The target is a GIY-YIG nuclease family protein from Eubacteriales.

Target sequence: MAYYTYIIRCEDDSLYTGITTDLTRRFAEHEGKGSKGAKYTASRRPIRFEAAWELPDRAHASKLEYRLKTLAKSDKELLIRGETPADLGLLPYTRIHIK

Starting nanobody, numbered sequentially along the chain: EVQLLESGGGEVQPGGSLRLSCAASGFTLSSYSMSWYRQAPGKQREWVSVILRSGQLLYAESVKGRFTISRDNAKNTLYLQMSSLRAEDTAVYYCARTDPDSTGSGSDSWGQGTLVTVKP

This is the structural model for those sequences.
């Protein structure tokens, strides 16, 4: 089972970081008004994925998620553009192709 | 009634190309995120690609640079253009519609699938 860590851009230009086993379903959950999304995106409409990575299991996906959540927004913007801080390169991820 | 009908599967040599189609009825395709999944014999179903209703395209690493998802809104049809096919691409391919108002993942709509066989 594949696990993903992702960054979503919201309407207010903020970024949300999460993990999932299904990127399509998770984005729909963030868009919906039910309890399936996140508290953060319930008040900030998501507009697109900015980045996503595949990891081999939930533990690795959670490690990447934690590390991303500790980054300042400016560092997340660099990741979105393809620049990777050295310590993130130690995780066994494969970047998802977003067009 | 929501219906999804895949077509375009078949046998192909390694390195070959196929275009899969998913004809949608009962809803406007561009109003939903539309995905392709595949299931090889004895394996779990695997996500391949999505076109979000915003138009954003995402691809699994395993198909990067080889597959292209698209839609034709006038024909209400989703496509998967597959090129540089490999033996590991052999699977039943399914299109799916994701309902953003669902209370669970079980509300997705699925086609019956189309078989792609890449000869060894």
């Amino acid at each position: 089972m594949a696990y993903y860590t992702y960054i979503i851009r919201c309407e207010d230009d903020s970024l949300y970081t999460g993990i999932t086993t299904d990127l399509t379903r998770r984005f729909a959950e963030h868009e919906g008004k039910g309890s399936k999304g996140a508290k953060y995106t319930a008040s900030r409409r998501p507009i697109r994925f900015e980045a996503a990575w595949e990891l081999p299991d939930r533990a690795h996906a959670s490690k990447l998620e934690y590390r991303l959540k500790t980054l300042a927004k400016s560092d997340k913007e660099l990741l979105i553009r393809g620049e990777t801080p050295a310590d993130l390169g130690l995780l066994p991820y494969t970047r998802i192709h977003i067009k | 009634e929501v219906q999804l009908l895949e077509s375009g599967g078949g046998e192909v040599q390694p390195g070959g190309s196929l275009r899969l189609s998913c004809a949608a009825s009962g809803f406007t395709l561009s109003s939903y995120s539309m995905s392709w999944y595949r299931q090889a014999p004895g394996k779990q179903r695997e996500w391949v690609s999505v076109i979000l209703r915003s138009g954003q395209l995402l691809y699994a690493e395993s198909v990067k640079g080889r597959f292209t998802i698209s839609r034709d809104n006038a024909k209400n049809t989703l496509y998967l253009q597959m090129s540089s096919l490999r033996a590991e691409d052999t699977a039943v391919y399914y299109c799916a519609r994701t309902d953003p108002d669902s209370t669970g993942s079980g509300s997705d709509s699925w086609g019956q699938g189309t078989l792609v066989t890449v000869k060894p």

All structures and binding effects described here are computed, not measured.

Does swapping in S54D in CDR2 and D101S in CDR3 raise the nanobody's affinity? No, predicted affinity falls. Binder S54 only grazes target I47 and binder D101 has no steady partner, yet the variant cannot be placed on the target with confidence. Those sparse contacts do not explain the loss, and neither swap can be blamed alone. The starting design remains the current lead.

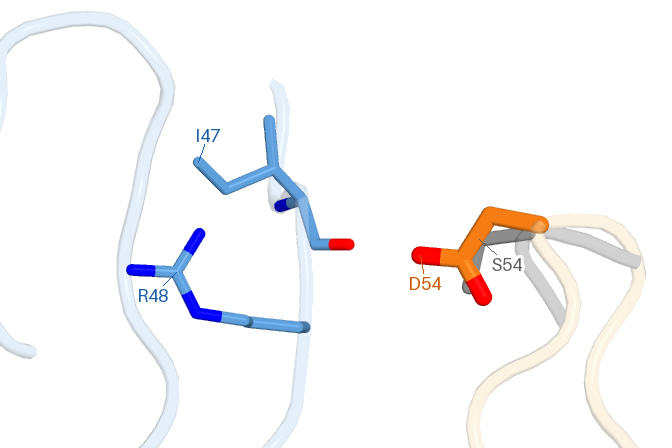
S54D near target I47 and R48, with the old side chain in gray, the new one in orange and target residues in blue. In every panel, a dashed line is a polar contact in that particular model; the text goes by what most predictions agree on, which may be fewer bonds.

Is the L58F design an improvement over the current lead? No, it is predicted to be a step backward. L58, in the binder's CDR2, nestles against a hydrophobic patch formed by target F49, I96 and I98. With phenylalanine there, no reliable binding mode emerges. The ring is hydrophobic too, so its greater size and flat shape are the likely problem.

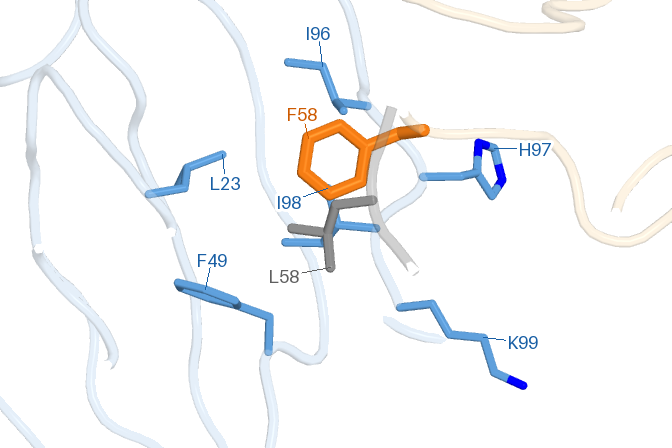
L58F among target L23, F49, I96, H97, I98 and K99.

Does T98Q, in CDR3, bring about stronger binding? No; modelled binding roughly matches the current lead. Binder T98 rests against target T24, and the longer glutamine also reaches R25 and A28 on the same target helix. Touching more surface need not help, perhaps because holding a flexible side chain still has a cost. Threonine stays.

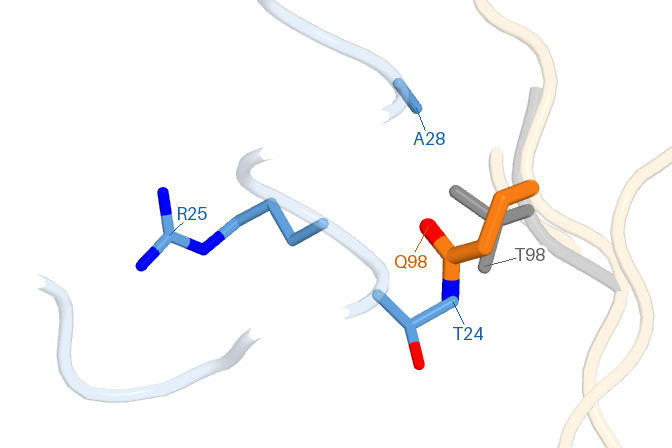
T98Q beside target T24, R25 and A28.

Is T103P, further along CDR3, a gain-of-affinity swap? Yes, predicted affinity improves. Threonine and proline alike only brush target K36, so the contacts offer no explanation. Proline restricts the backbone and may steady the loop in a shape suited to binding. This design becomes the current lead.

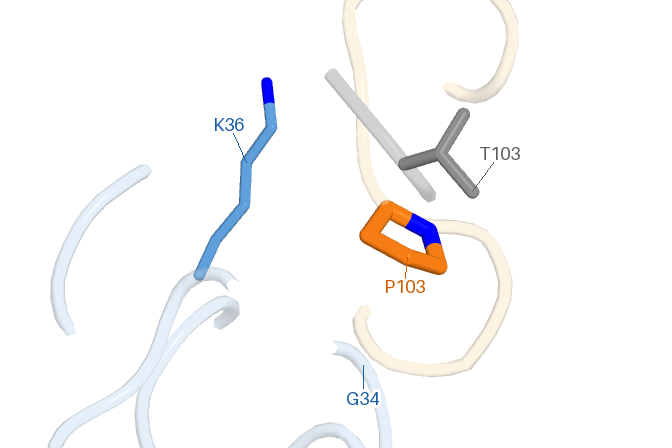
T103P near target G34 and K36.

Does the design with L52Y and S54N, both in CDR2, improve on the current lead? No, the prediction is a large step backward, with no dependable bound structure. Binder L52 lies against the rings of target F27 and F49, while binder S54 hardly meets target I47. A bulky, hydroxyl-tipped tyrosine may fit that aromatic surface poorly, but the two swaps are not tested separately.

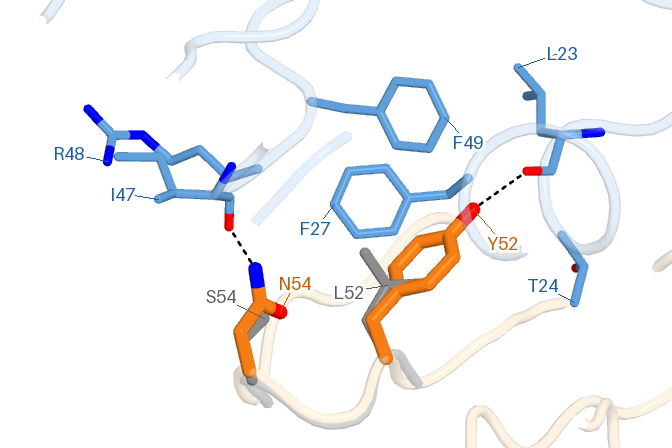
L52Y and S54N with target L23, T24, F27, I47, R48 and F49.

Does R53S, in CDR2, give stronger binding than the current lead? No, computed binding weakens. Binder R53 forms a salt bridge with target E31, whereas serine hydrogen-bonds to target E31 and K33. Elsewhere, binder P100 gains contact with target K33 and binder D101 with target G34 and S35, while binder W47 loses target L23. The new contacts apparently do not make up for the charge pair.

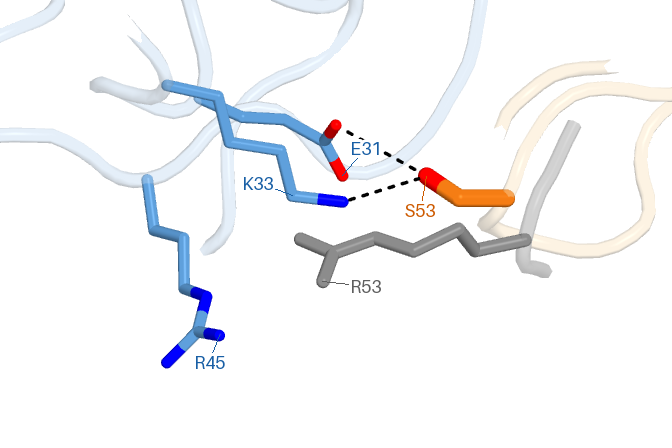
R53S near target E31, K33 and R45.

Is T98L, in CDR3, a swap that gains affinity? No, it sharply reduces predicted affinity. Threonine sits against target T24, but the leucine design finds no convincing position on the target. Since glutamine is tolerated here, size alone is an unlikely cause. The site may prefer a polar group, or may not accommodate leucine's forked end.

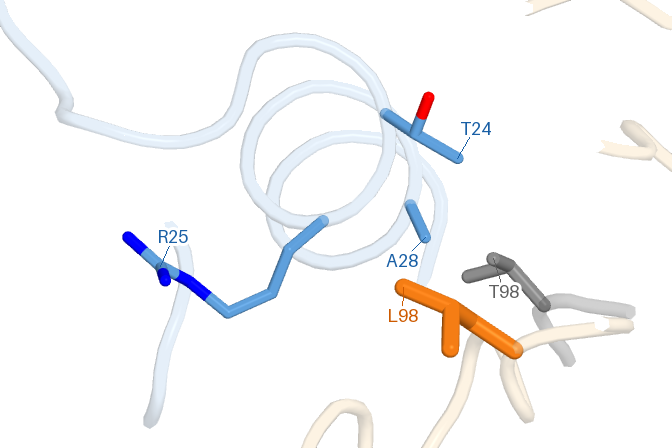
T98L beside target T24, R25 and A28.

Is the design with S33A in CDR1 and S107P in CDR3 an improvement? Yes, it is a predicted improvement. Binder position 33 skims target T24 before and after, and P107 lightly meets target D22 where serine had no steady partner. Binder P103 now leans on target R25. Meanwhile, binder S35 and Y37 lose their hydrogen bonds to target T24 and D22, respectively, and binder W47 leaves target L23. These mixed changes do not readily explain the gain. A stiffer CDR3 might contribute, though neither swap is isolated. Both join the current lead.

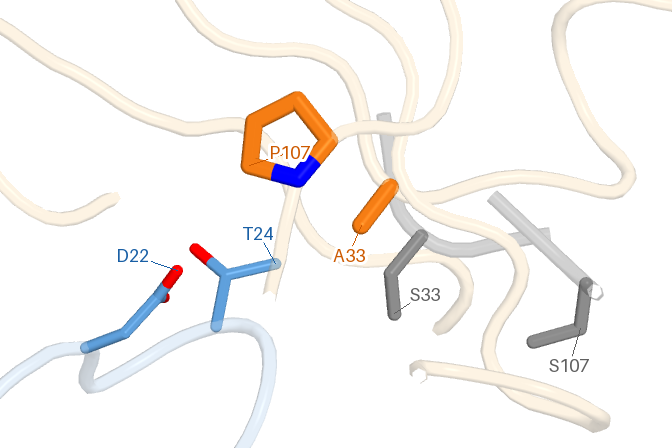
S33A and S107P near target D22 and T24.

Do Q56Y and L58T, both in CDR2, bring about stronger binding? No, modelled binding weakens greatly, and the complex becomes uncertain. In the current lead, binder Q56 lies along target R48, F49 and I98 and hydrogen-bonds to the F49 backbone, while binder L58 covers target F49 and I96. Tyrosine may be unable to reproduce that bond, and threonine offers less hydrophobic surface. Either or both could be responsible.

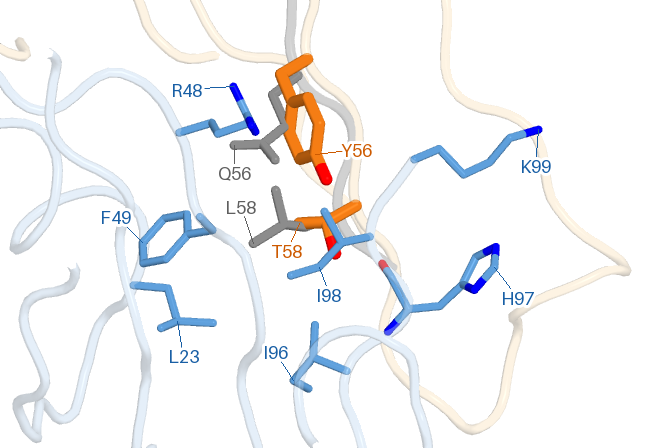
Q56Y and L58T, laid onto the earlier design's pose, with target L23, R48, F49, I96, H97, I98 and K99.

Is S35D, in CDR1, a gain-of-affinity swap? Yes, predicted affinity improves greatly. In the current lead, binder S35 scarcely reaches target T24. Aspartate both presses against this helix residue and hydrogen-bonds to it. Its extra length probably closes the gap, and a carboxylate is a good hydrogen-bond acceptor. S35D is carried forward with S33A, T103P and S107P.

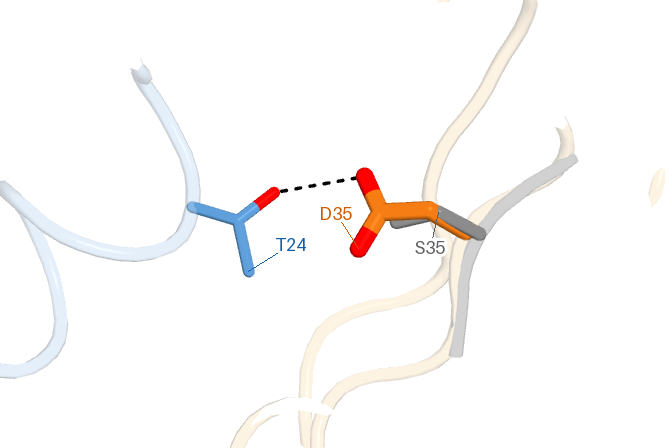
S35D beside target T24.

On this background, is L58F an improvement over the current lead? No, it is predicted to be a long step backward. Leucine contacts target F49, I96 and I98, and phenylalanine again leaves the binding mode unresolved. A loss on both backgrounds suggests a local problem of fit that gains elsewhere do not offset.

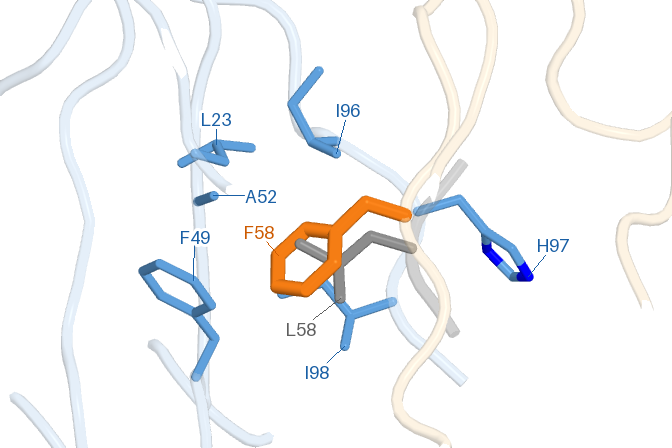
L58F among target L23, F49, A52, I96, H97 and I98.

Does G106P, in CDR3, strengthen binding? No, binding is expected to be far weaker. Binder G106 grazes target D22 and R25. Proline settles against R25, but binder P103 loses its own contact with that residue, while binder P100 gains one with target A28. Glycine may allow a bend that proline cannot adopt, so the value of stiffening a loop seems to depend on the exact position.

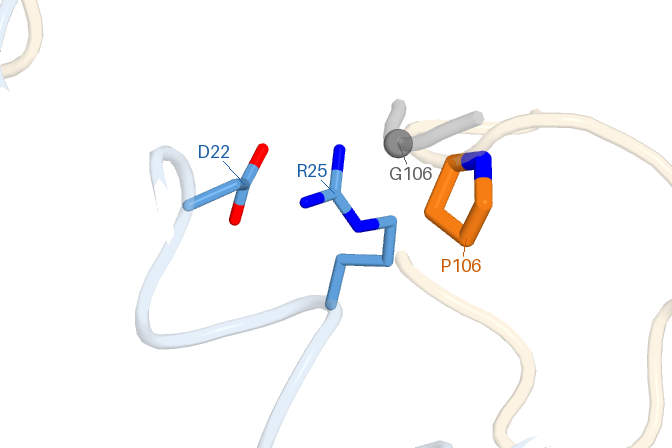
G106P near target D22 and R25.

Does the CDR2 swap L57I raise affinity? No, predicted affinity is essentially unchanged. Both residues lie against target K99 and form a backbone-to-backbone hydrogen bond with it. That bond does not involve the side chain, which probably explains why a similar residue serves equally well. The current lead keeps leucine.

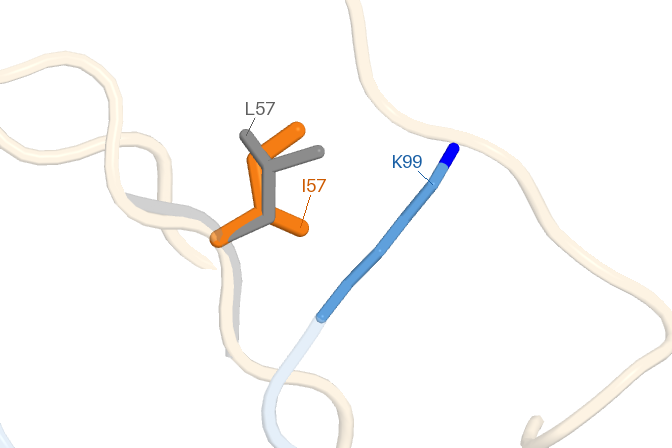
L57I beside target K99.

Is the L58Y design better than the current lead at binding the target? No, it is computed to be much worse. Leucine's fit against target F49, I96 and I98 gives way to a complex that cannot be modelled reliably. Tyrosine shares phenylalanine's bulk and adds a hydroxyl, supporting the inference that this patch has little room for a ring.

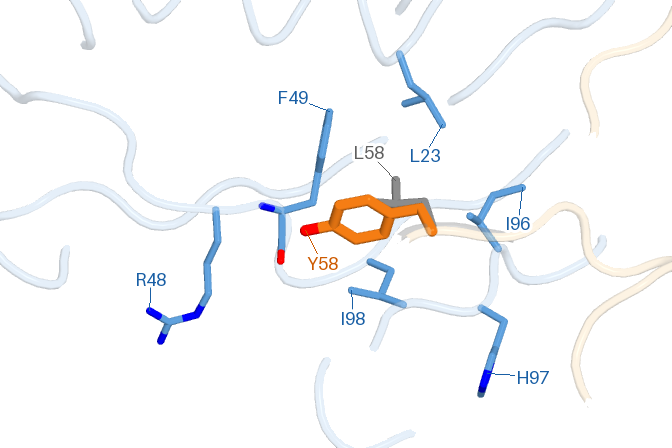
L58Y, laid onto the earlier design's pose, with target L23, R48, F49, I96, H97 and I98.

Does Q56W, in CDR2, bring about stronger binding? No, predicted binding weakens severely, with no clear docking position. Glutamine combines contact along target R48, F49 and I98 with a hydrogen bond to the F49 backbone. Tryptophan is probably too large and rigid to do both. Made alone, this swap shows that binder position 56 is sensitive in its own right.

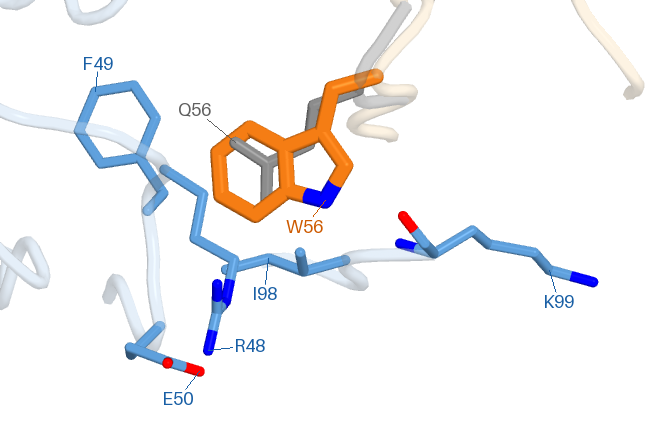
Q56W, laid onto the earlier design's pose, with target R48, F49, E50, I98 and K99.

Do D35S in CDR1 and L57I in CDR2 together gain affinity? No, they reduce predicted affinity. Serine gives up aspartate's hydrogen bond and close contact with target T24. Binder I57 keeps the backbone bond to target K99 but no longer rests against it. Target H97 loses packing with binder Y59 and gains packing and a hydrogen bond with binder E61. Because L57I alone is about neutral, D35S is the likelier cause.

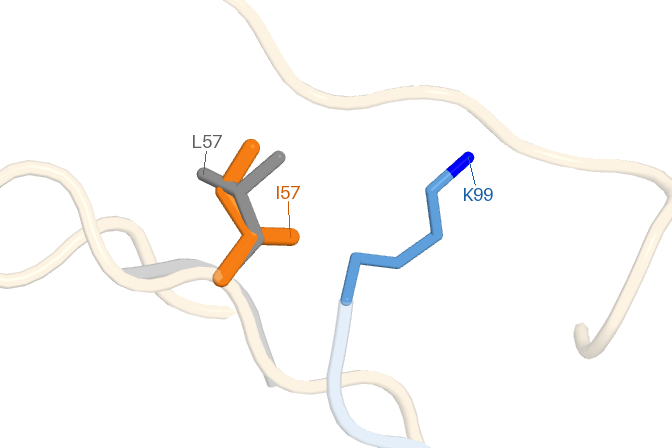
L57I, one swap of the pair, beside target K99.

Is the design with S105T, in CDR3, an improvement over the current lead? No, it is predicted to be on par. Serine and threonine both make only glancing contact with target D22 and R25, so the added methyl group seems to find little to engage. Serine is retained.

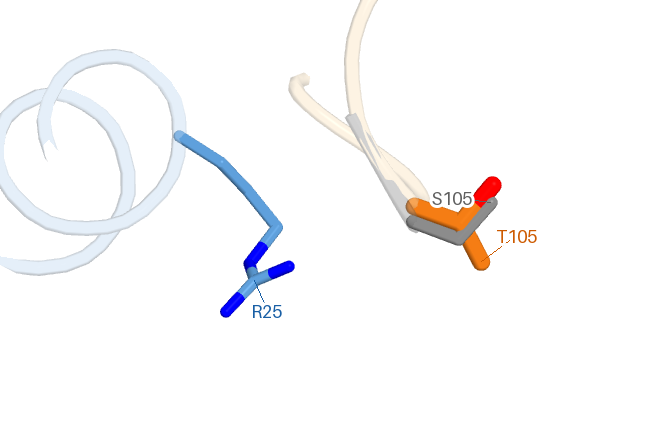
S105T near target R25.

Do L52I in CDR2 and S105L in CDR3 make binding stronger? No, modelled binding is much weaker, and no trustworthy arrangement results. Binder L52 sits against target F27 and F49, whereas binder S105 only skirts target D22 and R25. Isoleucine branches closer to the backbone and may meet the rings badly, but placing a greasy leucine near charged residues could also hurt.

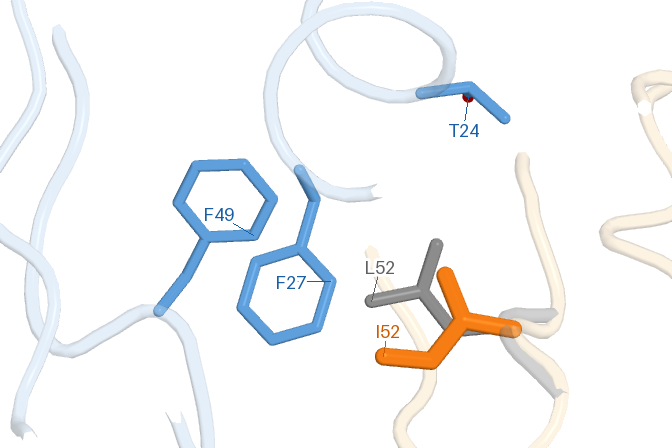
L52I, laid onto the earlier design's pose, with target T24, F27 and F49.

Is L58I in CDR2 with G106T in CDR3 a gain-of-affinity combination? No, predicted affinity drops steeply, and the binder's placement is uncertain. Isoleucine may not match leucine's fit against target F49, I96 and I98, and threonine restricts a backbone that passes lightly by target D22 and R25. Both positions are sensitive to other single swaps, so the blame cannot be assigned.

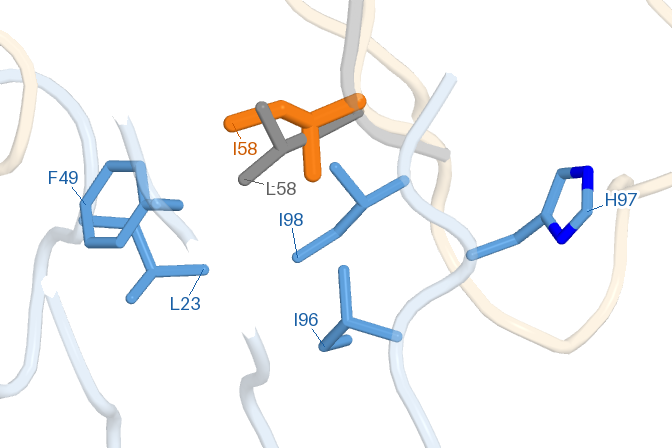
L58I, laid onto the earlier design's pose, with target L23, F49, I96, H97 and I98.

The best design overall carries S33A, S35D, T103P and S107P. It is predicted to bind far better than the start, with a confidently modelled interface.

Final sequence: EVQLLESGGGEVQPGGSLRLSCAASGFTLSSYAMDWYRQAPGKQREWVSVILRSGQLLYAESVKGRFTISRDNAKNTLYLQMSSLRAEDTAVYYCARTDPDSPGSGPDSWGQGTLVTVKP

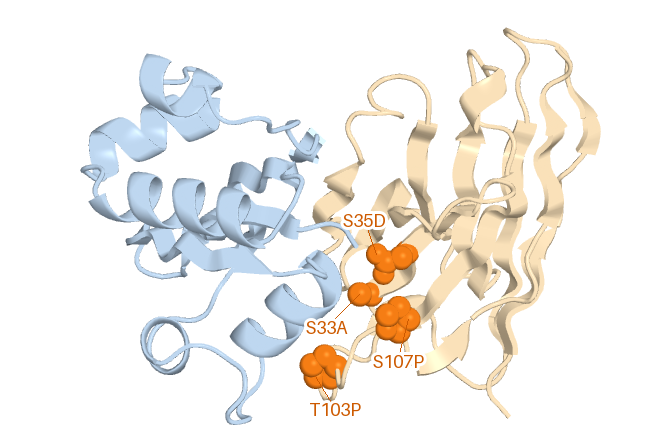
The final complex, with the target in pale blue, the binder in pale orange and side chains that differ from the start as orange spheres.

Against this target, the predictions favor a binder whose CDR2 carries much of the interface. They favor leucine at 58 against target F49, I96 and I98, glutamine at 56 bonding to the target F49 backbone, and arginine at 53 pairing with target E31. Leucine at 52, against target F27 and F49, also looks worth keeping, although it is only changed in paired swaps. Binder L57 and Y59 bond through their backbones to target K99 and H97, and position 57 accepts isoleucine too.

At the target helix, the predictions favor aspartate at binder position 35 to hydrogen-bond with target T24, and a polar threonine or glutamine at binder position 98. They also favor proline at 103, which in the final design lies against target R25, A28 and E29. Binder A33 and P107 are supported only as a pair. Glycine is preferred at 106, and either serine or threonine suits 105.

The predictions argue against aromatic rings at binder position 58, tryptophan at 56, serine at 35 or 53, leucine at 98 and proline at 106. Overall, they favor side chains matched to their site in shape and polarity over those that simply add bulk or contacts.